The target is a DUF488 family protein from Eubacterium, possibly a single domain of it.

Target sequence: MMIETKRIYEPKNIMDGYRVLVDSYWPRGFTHSSANVDIWKKELAPSKELIRRFHSGKDSYESFKSQYLEELKNNQAVKTFLSDLKKRLKEENVTLIYSANNKEQNQAVILADYLNTILFQKNKAPRAA

Starting binder sequence: NNTPGEKEIYRIMMRVMREAEGKGSPDELQSRALEALAKIRSQFSRADAESALRQMAESLGKKDPKLRAQFEAKIDAFLAQ

The two are predicted to dock like this:
């Protein structure tokens, strides 16, 4: 039971559950209907200045990650979102949606790892069949 | 896009799966799964049930092909009624 990430261009599956867009800017080429997300939580995304530095190459991924984690630690919206997630995860998966090309080095991966660490540190035991 | 019926079926099944993670009794898990399927049969269309359950099985197959096979067999039996 972990929060996962999925690129907005990948096919939707019902197992995605609650689909949360975490881009700092609305992704180009999508209407609200075609994006097929349940909500855009831009308040959980990196600040616009931070994402611009990362996309322009001014910040390395490691520097971007360190700064974004600092933004998350100081972000009250994250605490509110965690409370919602604890209730929601009882009935559905949660998938963070992003538009970036790099599936391994993006803000959604950082945010998912952050949230999973807080929510599931004690629950890393194998699932029972 | 999934219909409201498909989404509710998904949530019913996820609740069963979440409860199974917290309990180790095979008899209780089977009883809860049967109750969920009976509810699905009585309250939702066959089309919504097949679509939701097949989508769930497909996703499970990416993680565990054996689990997908077990789930698909139960789906086939359920839909044959």
């Amino acid at each position: 039971m972990m929060i996962e990430t999925k690129r907005i261009y990948e096919p939707k599956n019902i197992m995605d559950g609650y689909r949360v867009l975490v881009d700092s800017y609305w992704p180009r080429g999508f209407t609200h209907s075609s994006a097929n997300v349940d909500i855009w939580k831009k308040e959980l995304a990196p600040s616009k200045e931070l994402i611009r530095r990362f996309h322009s190459g001014k910040d390395s991924y490691e520097s971007f990650k360190s700064q974004y984690l600092e933004e998350l630690k100081n972000n009250q919206a994250v605490k509110t979102f965690l409370s919602d997630l604890k209730k929601r995860l009882k009935e559905e998966n949660v998938t963070l949606i992003y538009s970036a090309n790099n599936k391994e080095q993006n803000q959604a991966v950082i945010l998912a790892d952050y949230l999973n660490t807080i929510l599931f540190q004690k629950n890393k035991a194998p699932r029972a069949a | 896009n999934n219909t409201p019926g498909e989404k509710e079926i998904y949530r019913i099944m996820m609740r069963v799966m979440r409860e199974a993670e917290g309990k180790g009794s095979p008899d209780e898990l089977q009883s809860r799964a049967l109750e969920a399927l009976a509810k699905i049969r009585s309250q939702f269309s066959r089309a919504d049930a097949e679509s939701a359950l097949r989508q769930m099985a497909e996703s499970l197959g990416k993680k565990d092909p054996k689990l997908r096979a077990q789930f698909e067999a139960k789906i086939d039996a359920f839909l044959a009624q």

Every structure here is computed rather than measured, as is every verdict on whether a replacement strengthens, weakens or preserves binding.

Problem. How does predicted binding shift, if at all, when the binder has methionine in place of Tyr10, tryptophan in place of Glu21 and tryptophan in place of Gln55?

Solution. It shifts downward, and the binder changes position. In helix 1, Tyr10 packs against the target's Ile14, Met15, Gly17 and Glu92 and hydrogen-bonds to the backbone of Asn93. Methionine, lacking the hydroxyl, loses that bond and the Ile14 contact. In helix 3, Trp55 packs against the target's Asn13 and Met15 but gives up Gln55's hydrogen bonds to Asn13 and Ile14. Trp21, in a loop, makes no lasting contact. The lost bonds may explain the decline, and the starting design stays.

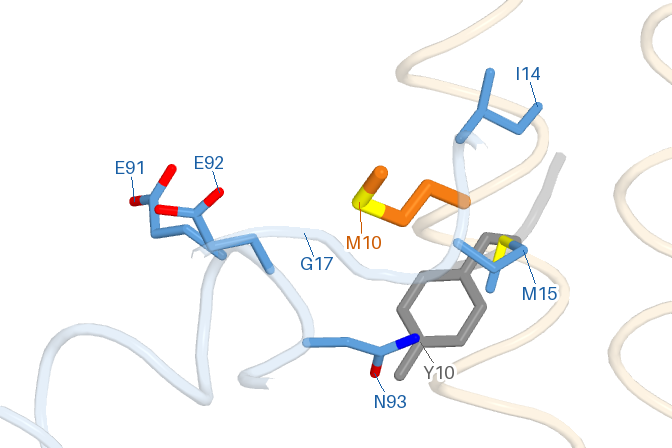
Methionine (new, orange) in place of Tyr10 (old, gray), with target residues including Ile14, Met15 and Asn93 in blue. Here and below, any dashes link polar atoms that lie close in one sampled model; a bond that most other predictions lack is treated as absent in the text.

Problem. Say what aspartate in place of Tyr10, histidine in place of Arg11 and leucine in place of Glu21 do to the modelled interaction.

Solution. They loosen it greatly, leaving no reliable binding position, and are dropped. Arg11 and Glu21 only graze the target, so suspicion falls on position 10: a short, charged aspartate is a poor substitute for a ring resting on the target's Ile14 and Met15.

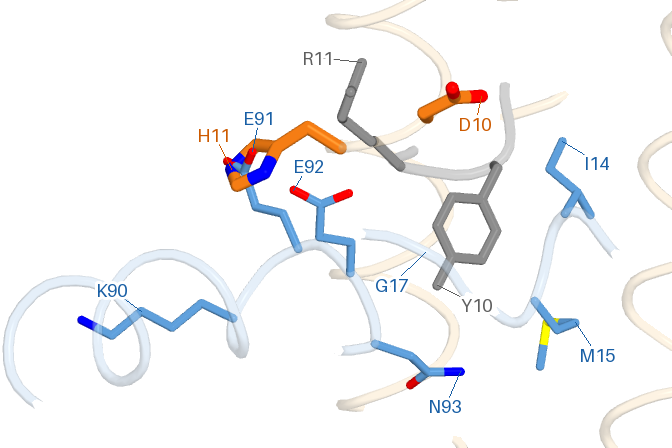
Aspartate in place of Tyr10 and histidine in place of Arg11, with the target's Ile14, Met15, Glu91 and Glu92.

Problem. Do glutamate in place of Lys7, aspartate in place of Arg18 and asparagine in place of Leu29 leave predicted binding unchanged?

Solution. No, it falls sharply, and the complex becomes uncertain. Arg18, in helix 1, lies against the target's Met1 and hydrogen-bonds to Asn93 and the Leu89 backbone. Aspartate has neither its reach nor its hydrogen-bond donors. Lys7 contributes little contact and Leu29 none that lasts, though a polar residue at 29 might disturb the fold. The starting design remains.

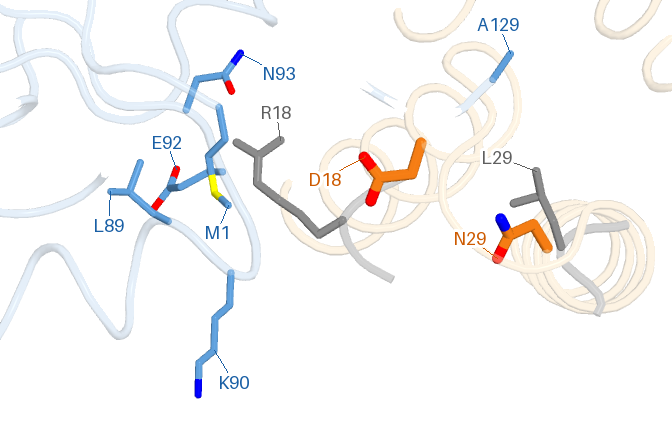
Aspartate in place of Arg18 and asparagine in place of Leu29, with the target's Met1, Leu89 and Asn93.

Problem. Briefly: tyrosine in place of Asn2, and binding?

Solution. It improves predicted binding. Asn2, in the binder's opening loop, packs only against the target's Ile14. Tyrosine keeps that contact, adds one with Lys12 and hydrogen-bonds to the Ile14 backbone, probably because it offers both a broad ring and a polar tip. This becomes the best design so far.

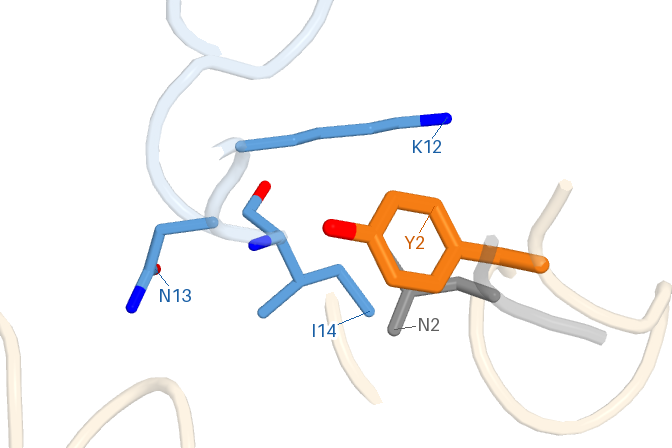
Tyrosine in place of Asn2, with the target's Lys12, Asn13 and Ile14.

Problem. Does predicted binding shift with glycine in place of Glu21?

Solution. It stays about level. This loop glutamate only brushes the target's Met1, so removing its side chain apparently costs little. Glycine is not adopted.

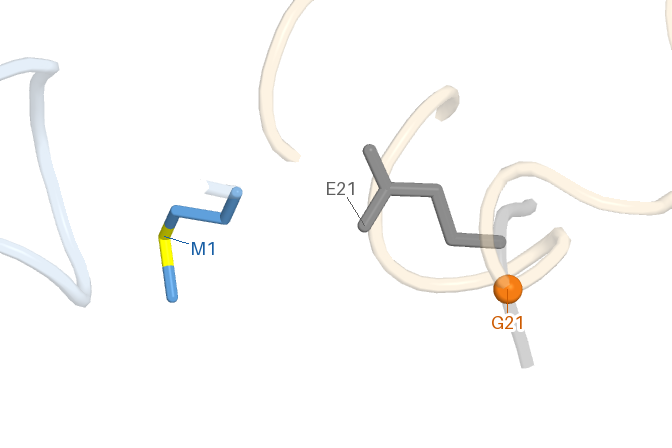
Glycine in place of Glu21, with the target's Met1.

Problem. What do arginine in place of Lys7, leucine in place of Ala52 and valine in place of Ser59 do to the interaction?

Solution. They are predicted to loosen it severely, with no dependable arrangement of the complex. In helix 3, Ala52 sits near the target's Ile14 and Ser59 packs against Met15. Bulkier side chains may crowd this patch, although a role for Arg7 cannot be excluded. None is kept.

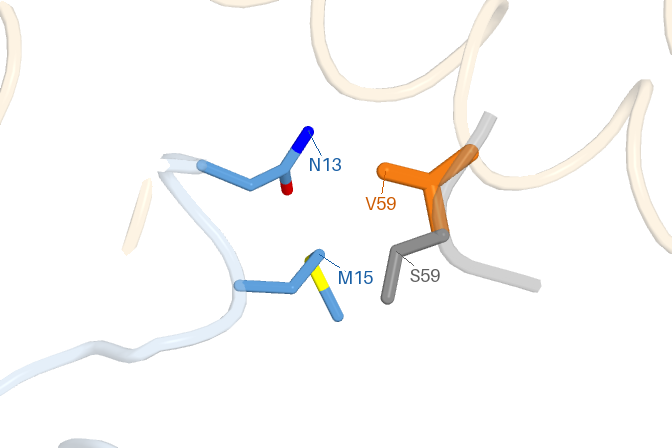
Valine in place of Ser59, with the target's Asn13 and Met15.

Problem. Is binding unchanged by lysine in place of Asn1, threonine in place of Lys7 and methionine in place of Leu60?

Solution. Yes, essentially, in the prediction. Position 1 still skims the target's Lys12, while positions 7 and 60 lose only faint contacts. The salt bridge from binder Arg15 to target Glu91 also disappears, without evident cost. The best design so far stands.

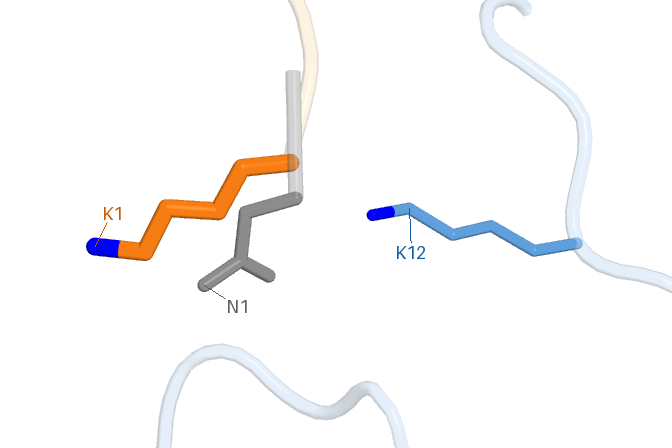
Lysine in place of Asn1, with the target's Lys12.

Problem. Briefly: glutamine in place of Asn1, alanine in place of Glu8, lysine in place of Ala69, and binding?

Solution. No notable effect is predicted. The longer Gln1 hydrogen-bonds to the target's Lys12, and binder Arg11 and Arg18 gain polar contacts with the target's Glu92. Positions 8 and 69 stay out of contact. Extra bonds evidently do not guarantee a gain, and the replacements are set aside.

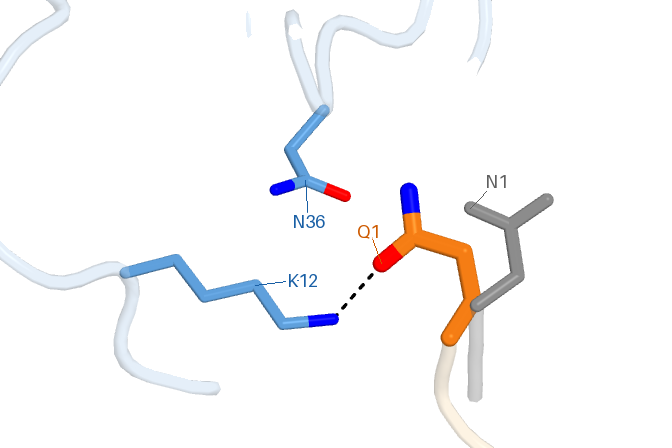
Glutamine in place of Asn1, with the target's Lys12 and Asn36.

Problem. How does binding shift, if at all, with valine in place of Leu37?

Solution. It is not expected to shift appreciably. Neither hydrophobic side chain makes lasting contact with the target from this position in helix 2. Leucine stays.

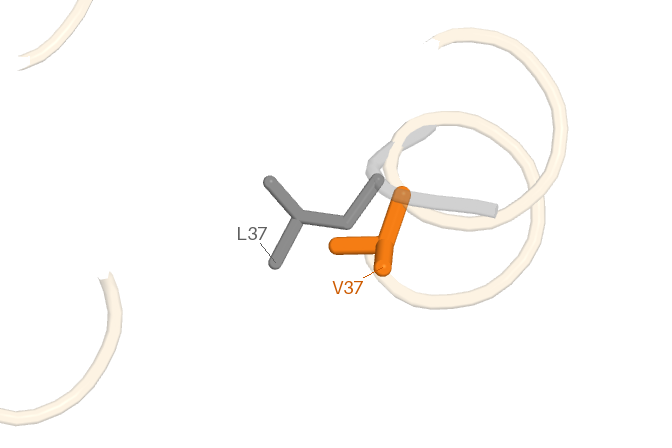
Valine in place of Leu37, with no target residue close enough to draw.

Problem. Say what alanine in place of Tyr2, tyrosine in place of Glu6 and glutamate in place of Arg11 do to the interaction.

Solution. They loosen the modelled interaction drastically, and the binder cannot be placed with confidence. Alanine removes the ring that meets the target's Lys12 and Ile14, Tyr6 adds bulk near Ile14, and Glu11 puts negative charge beside the target's Glu91 and Glu92. Any could contribute, and all are discarded.

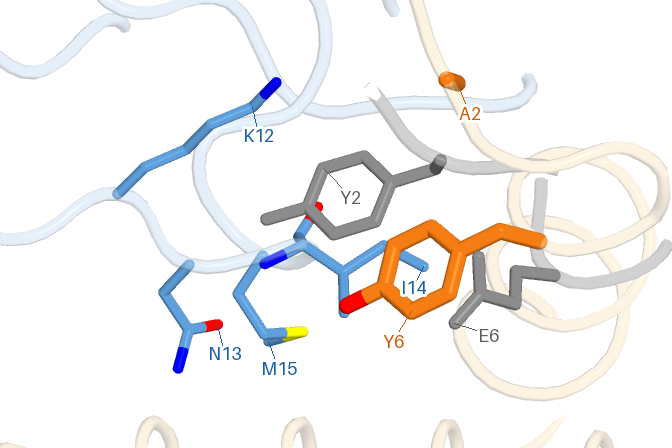
Alanine in place of Tyr2 and tyrosine in place of Glu6, with the target's Lys12, Ile14 and Met15.

Problem. Do alanine in place of Glu6, methionine in place of Arg18 and lysine in place of Gln55 leave binding unchanged?

Solution. No, predicted binding drops steeply, with no trustworthy complex. Methionine is long but cannot reproduce Arg18's hydrogen bonds to the target's Leu89 and Asn93. Lysine may also disrupt Gln55's bonding around the target's Ile14, which Glu6 merely brushes. The best design so far is retained.

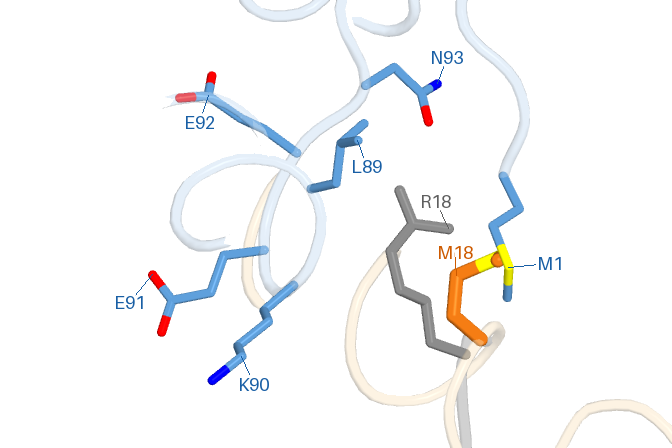
Methionine in place of Arg18, with the target's Met1, Leu89 and Asn93.

Problem. Briefly: phenylalanine in place of Gln30, valine in place of Leu37, glutamate in place of Gln43, and binding?

Solution. Predicted binding improves, and all three carry forward. These helix 2 positions make no lasting target contact before or after. Binder Arg18 trades its bond to the target's Asn93 for one to the Lys90 backbone, while Tyr10 loses the target's Gly17 and Arg15 loses its salt bridge. The contacts do not explain the gain.

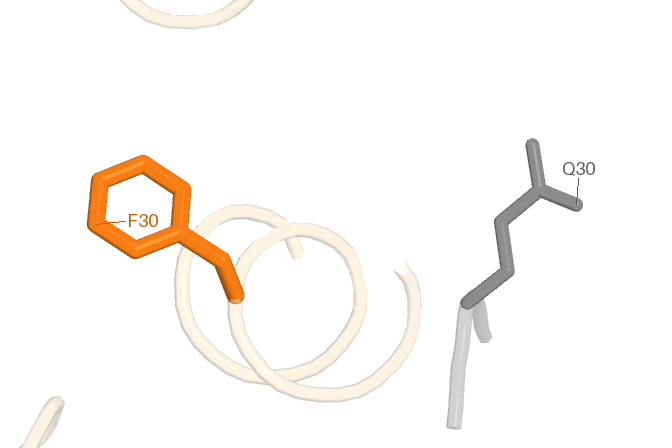
Phenylalanine in place of Gln30, with no target residue close enough to draw.

Problem. Which way, if any, does binding shift with lysine in place of Gln55, glutamine in place of Glu58 and alanine in place of Leu60?

Solution. The prediction shifts far downward. Lys55 still packs against the target's Ile14 but loses the hydrogen bonds to Asn13 and Ile14. Ala60 cannot reach the target's Met15, which Leu60 packs against in the best design so far, and position 58 loses a marginal contact. Helix 3 seems to lose both polar and hydrophobic support, and the variant is dropped.

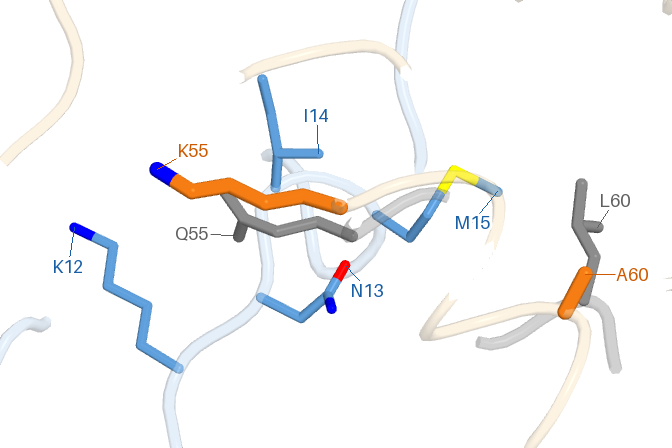
Lysine in place of Gln55 and alanine in place of Leu60, with the target's Asn13, Ile14 and Met15.

Problem. What do serine in place of Tyr2, proline in place of Glu58 and methionine in place of Phe71 do to the interaction?

Solution. They are predicted to tighten it, giving a new best design so far. Ser2 exchanges tyrosine's contacts for a hydrogen bond to the target's Lys12. Pro58 and Met71, in helices 3 and 4, make no lasting contact. Binder Asn1 now bonds to the target's Asn36, Tyr10 regains Gly17, and Arg11 forms a salt bridge with the target's Glu92, though Arg18 and Gln55 each lose a hydrogen bond. No single replacement can take the credit.

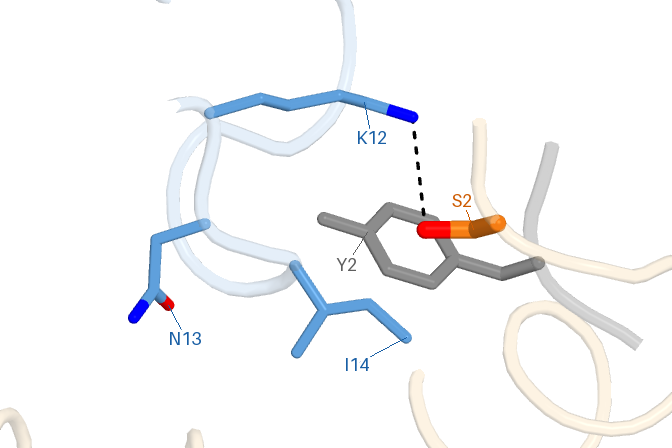
Serine in place of Tyr2, with the target's Lys12, Asn13 and Ile14.

Problem. Does glutamine in place of Arg15 leave binding unchanged?

Solution. No, computed binding goes down sharply. In the best design so far, this helix 1 arginine packs against the target's Glu91 and again forms a salt bridge with it. Shorter, neutral glutamine does neither, and contacts in the binder's opening loop rearrange. Earlier designs tolerate losing the bridge while keeping arginine, so its length or overall charge may matter too. Arginine stays.

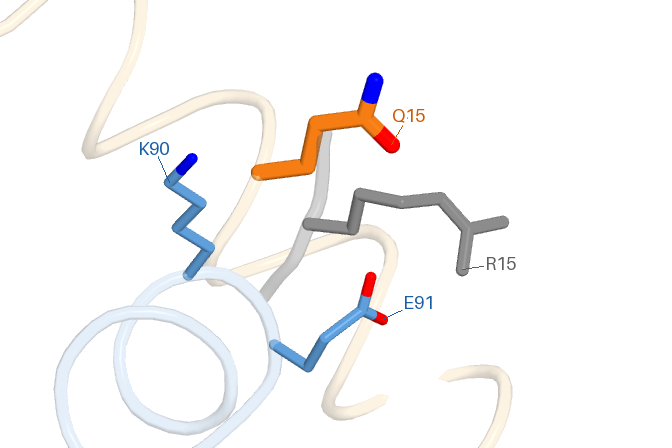
Glutamine in place of Arg15, with the target's Lys90 and Glu91.

Problem. Briefly: tyrosine in place of Ser2, glycine in place of Glu21, arginine in place of Leu29, and binding?

Solution. They impair predicted binding and are not kept. Tyr2 packs against the target's Lys12, Asn13 and Ile14 and bonds to the Ile14 backbone, but the bonds from Ser2 to target Lys12 and Asn1 to target Asn36 vanish. Positions 21 and 29 make no lasting contact. Since Tyr2 helps and Gly21 is neutral in earlier trials, Arg29 unsettling the fold is a plausible but unproven cause.

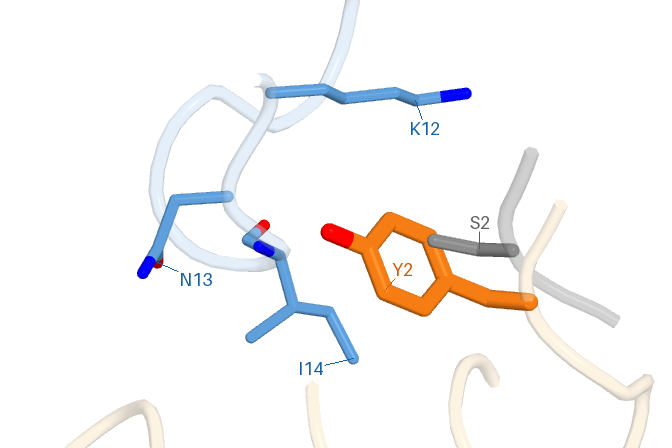
Tyrosine in place of Ser2, with the target's Lys12, Asn13 and Ile14.

The overall best design carries Ser2, Phe30, Val37, Glu43, Pro58 and Met71. It is predicted to bind far better than the start, with a confidently modelled interface.

Final binder sequence: NSTPGEKEIYRIMMRVMREAEGKGSPDELFSRALEAVAKIRSEFSRADAESALRQMAPSLGKKDPKLRAQMEAKIDAFLAQ

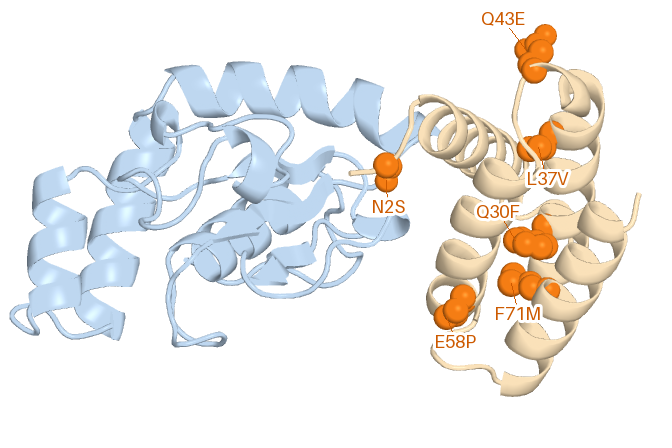
The final complex, with the target pale blue, the binder pale orange and side chains that differ from the start as orange spheres.

The predictions favor a binder that holds two parts of this target. Around the target's Ile14 and Met15, they favor packing combined with backbone hydrogen bonds, from an aromatic Tyr10 and a polar Gln55, supported by hydrophobic Met14, Met56 and Leu60 and a small Ser59. Along the target's Leu89 to Asn93, they favor long, positive side chains: Arg11 for Glu92, Arg15 for Glu91, and Arg18 for Asn93 and the nearby backbone. Binder position 2 can use tyrosine or serine to engage the target's Lys12, while positions 21 and 37 tolerate the replacements tried singly.

The predictions disfavor acidic residues facing the target's glutamates, added bulk at binder positions 52 and 59, polar residues at 29, and loss of Tyr10, Arg15, Arg18 or Gln55. Of these warnings, only the one for Arg15 rests on a replacement tested alone.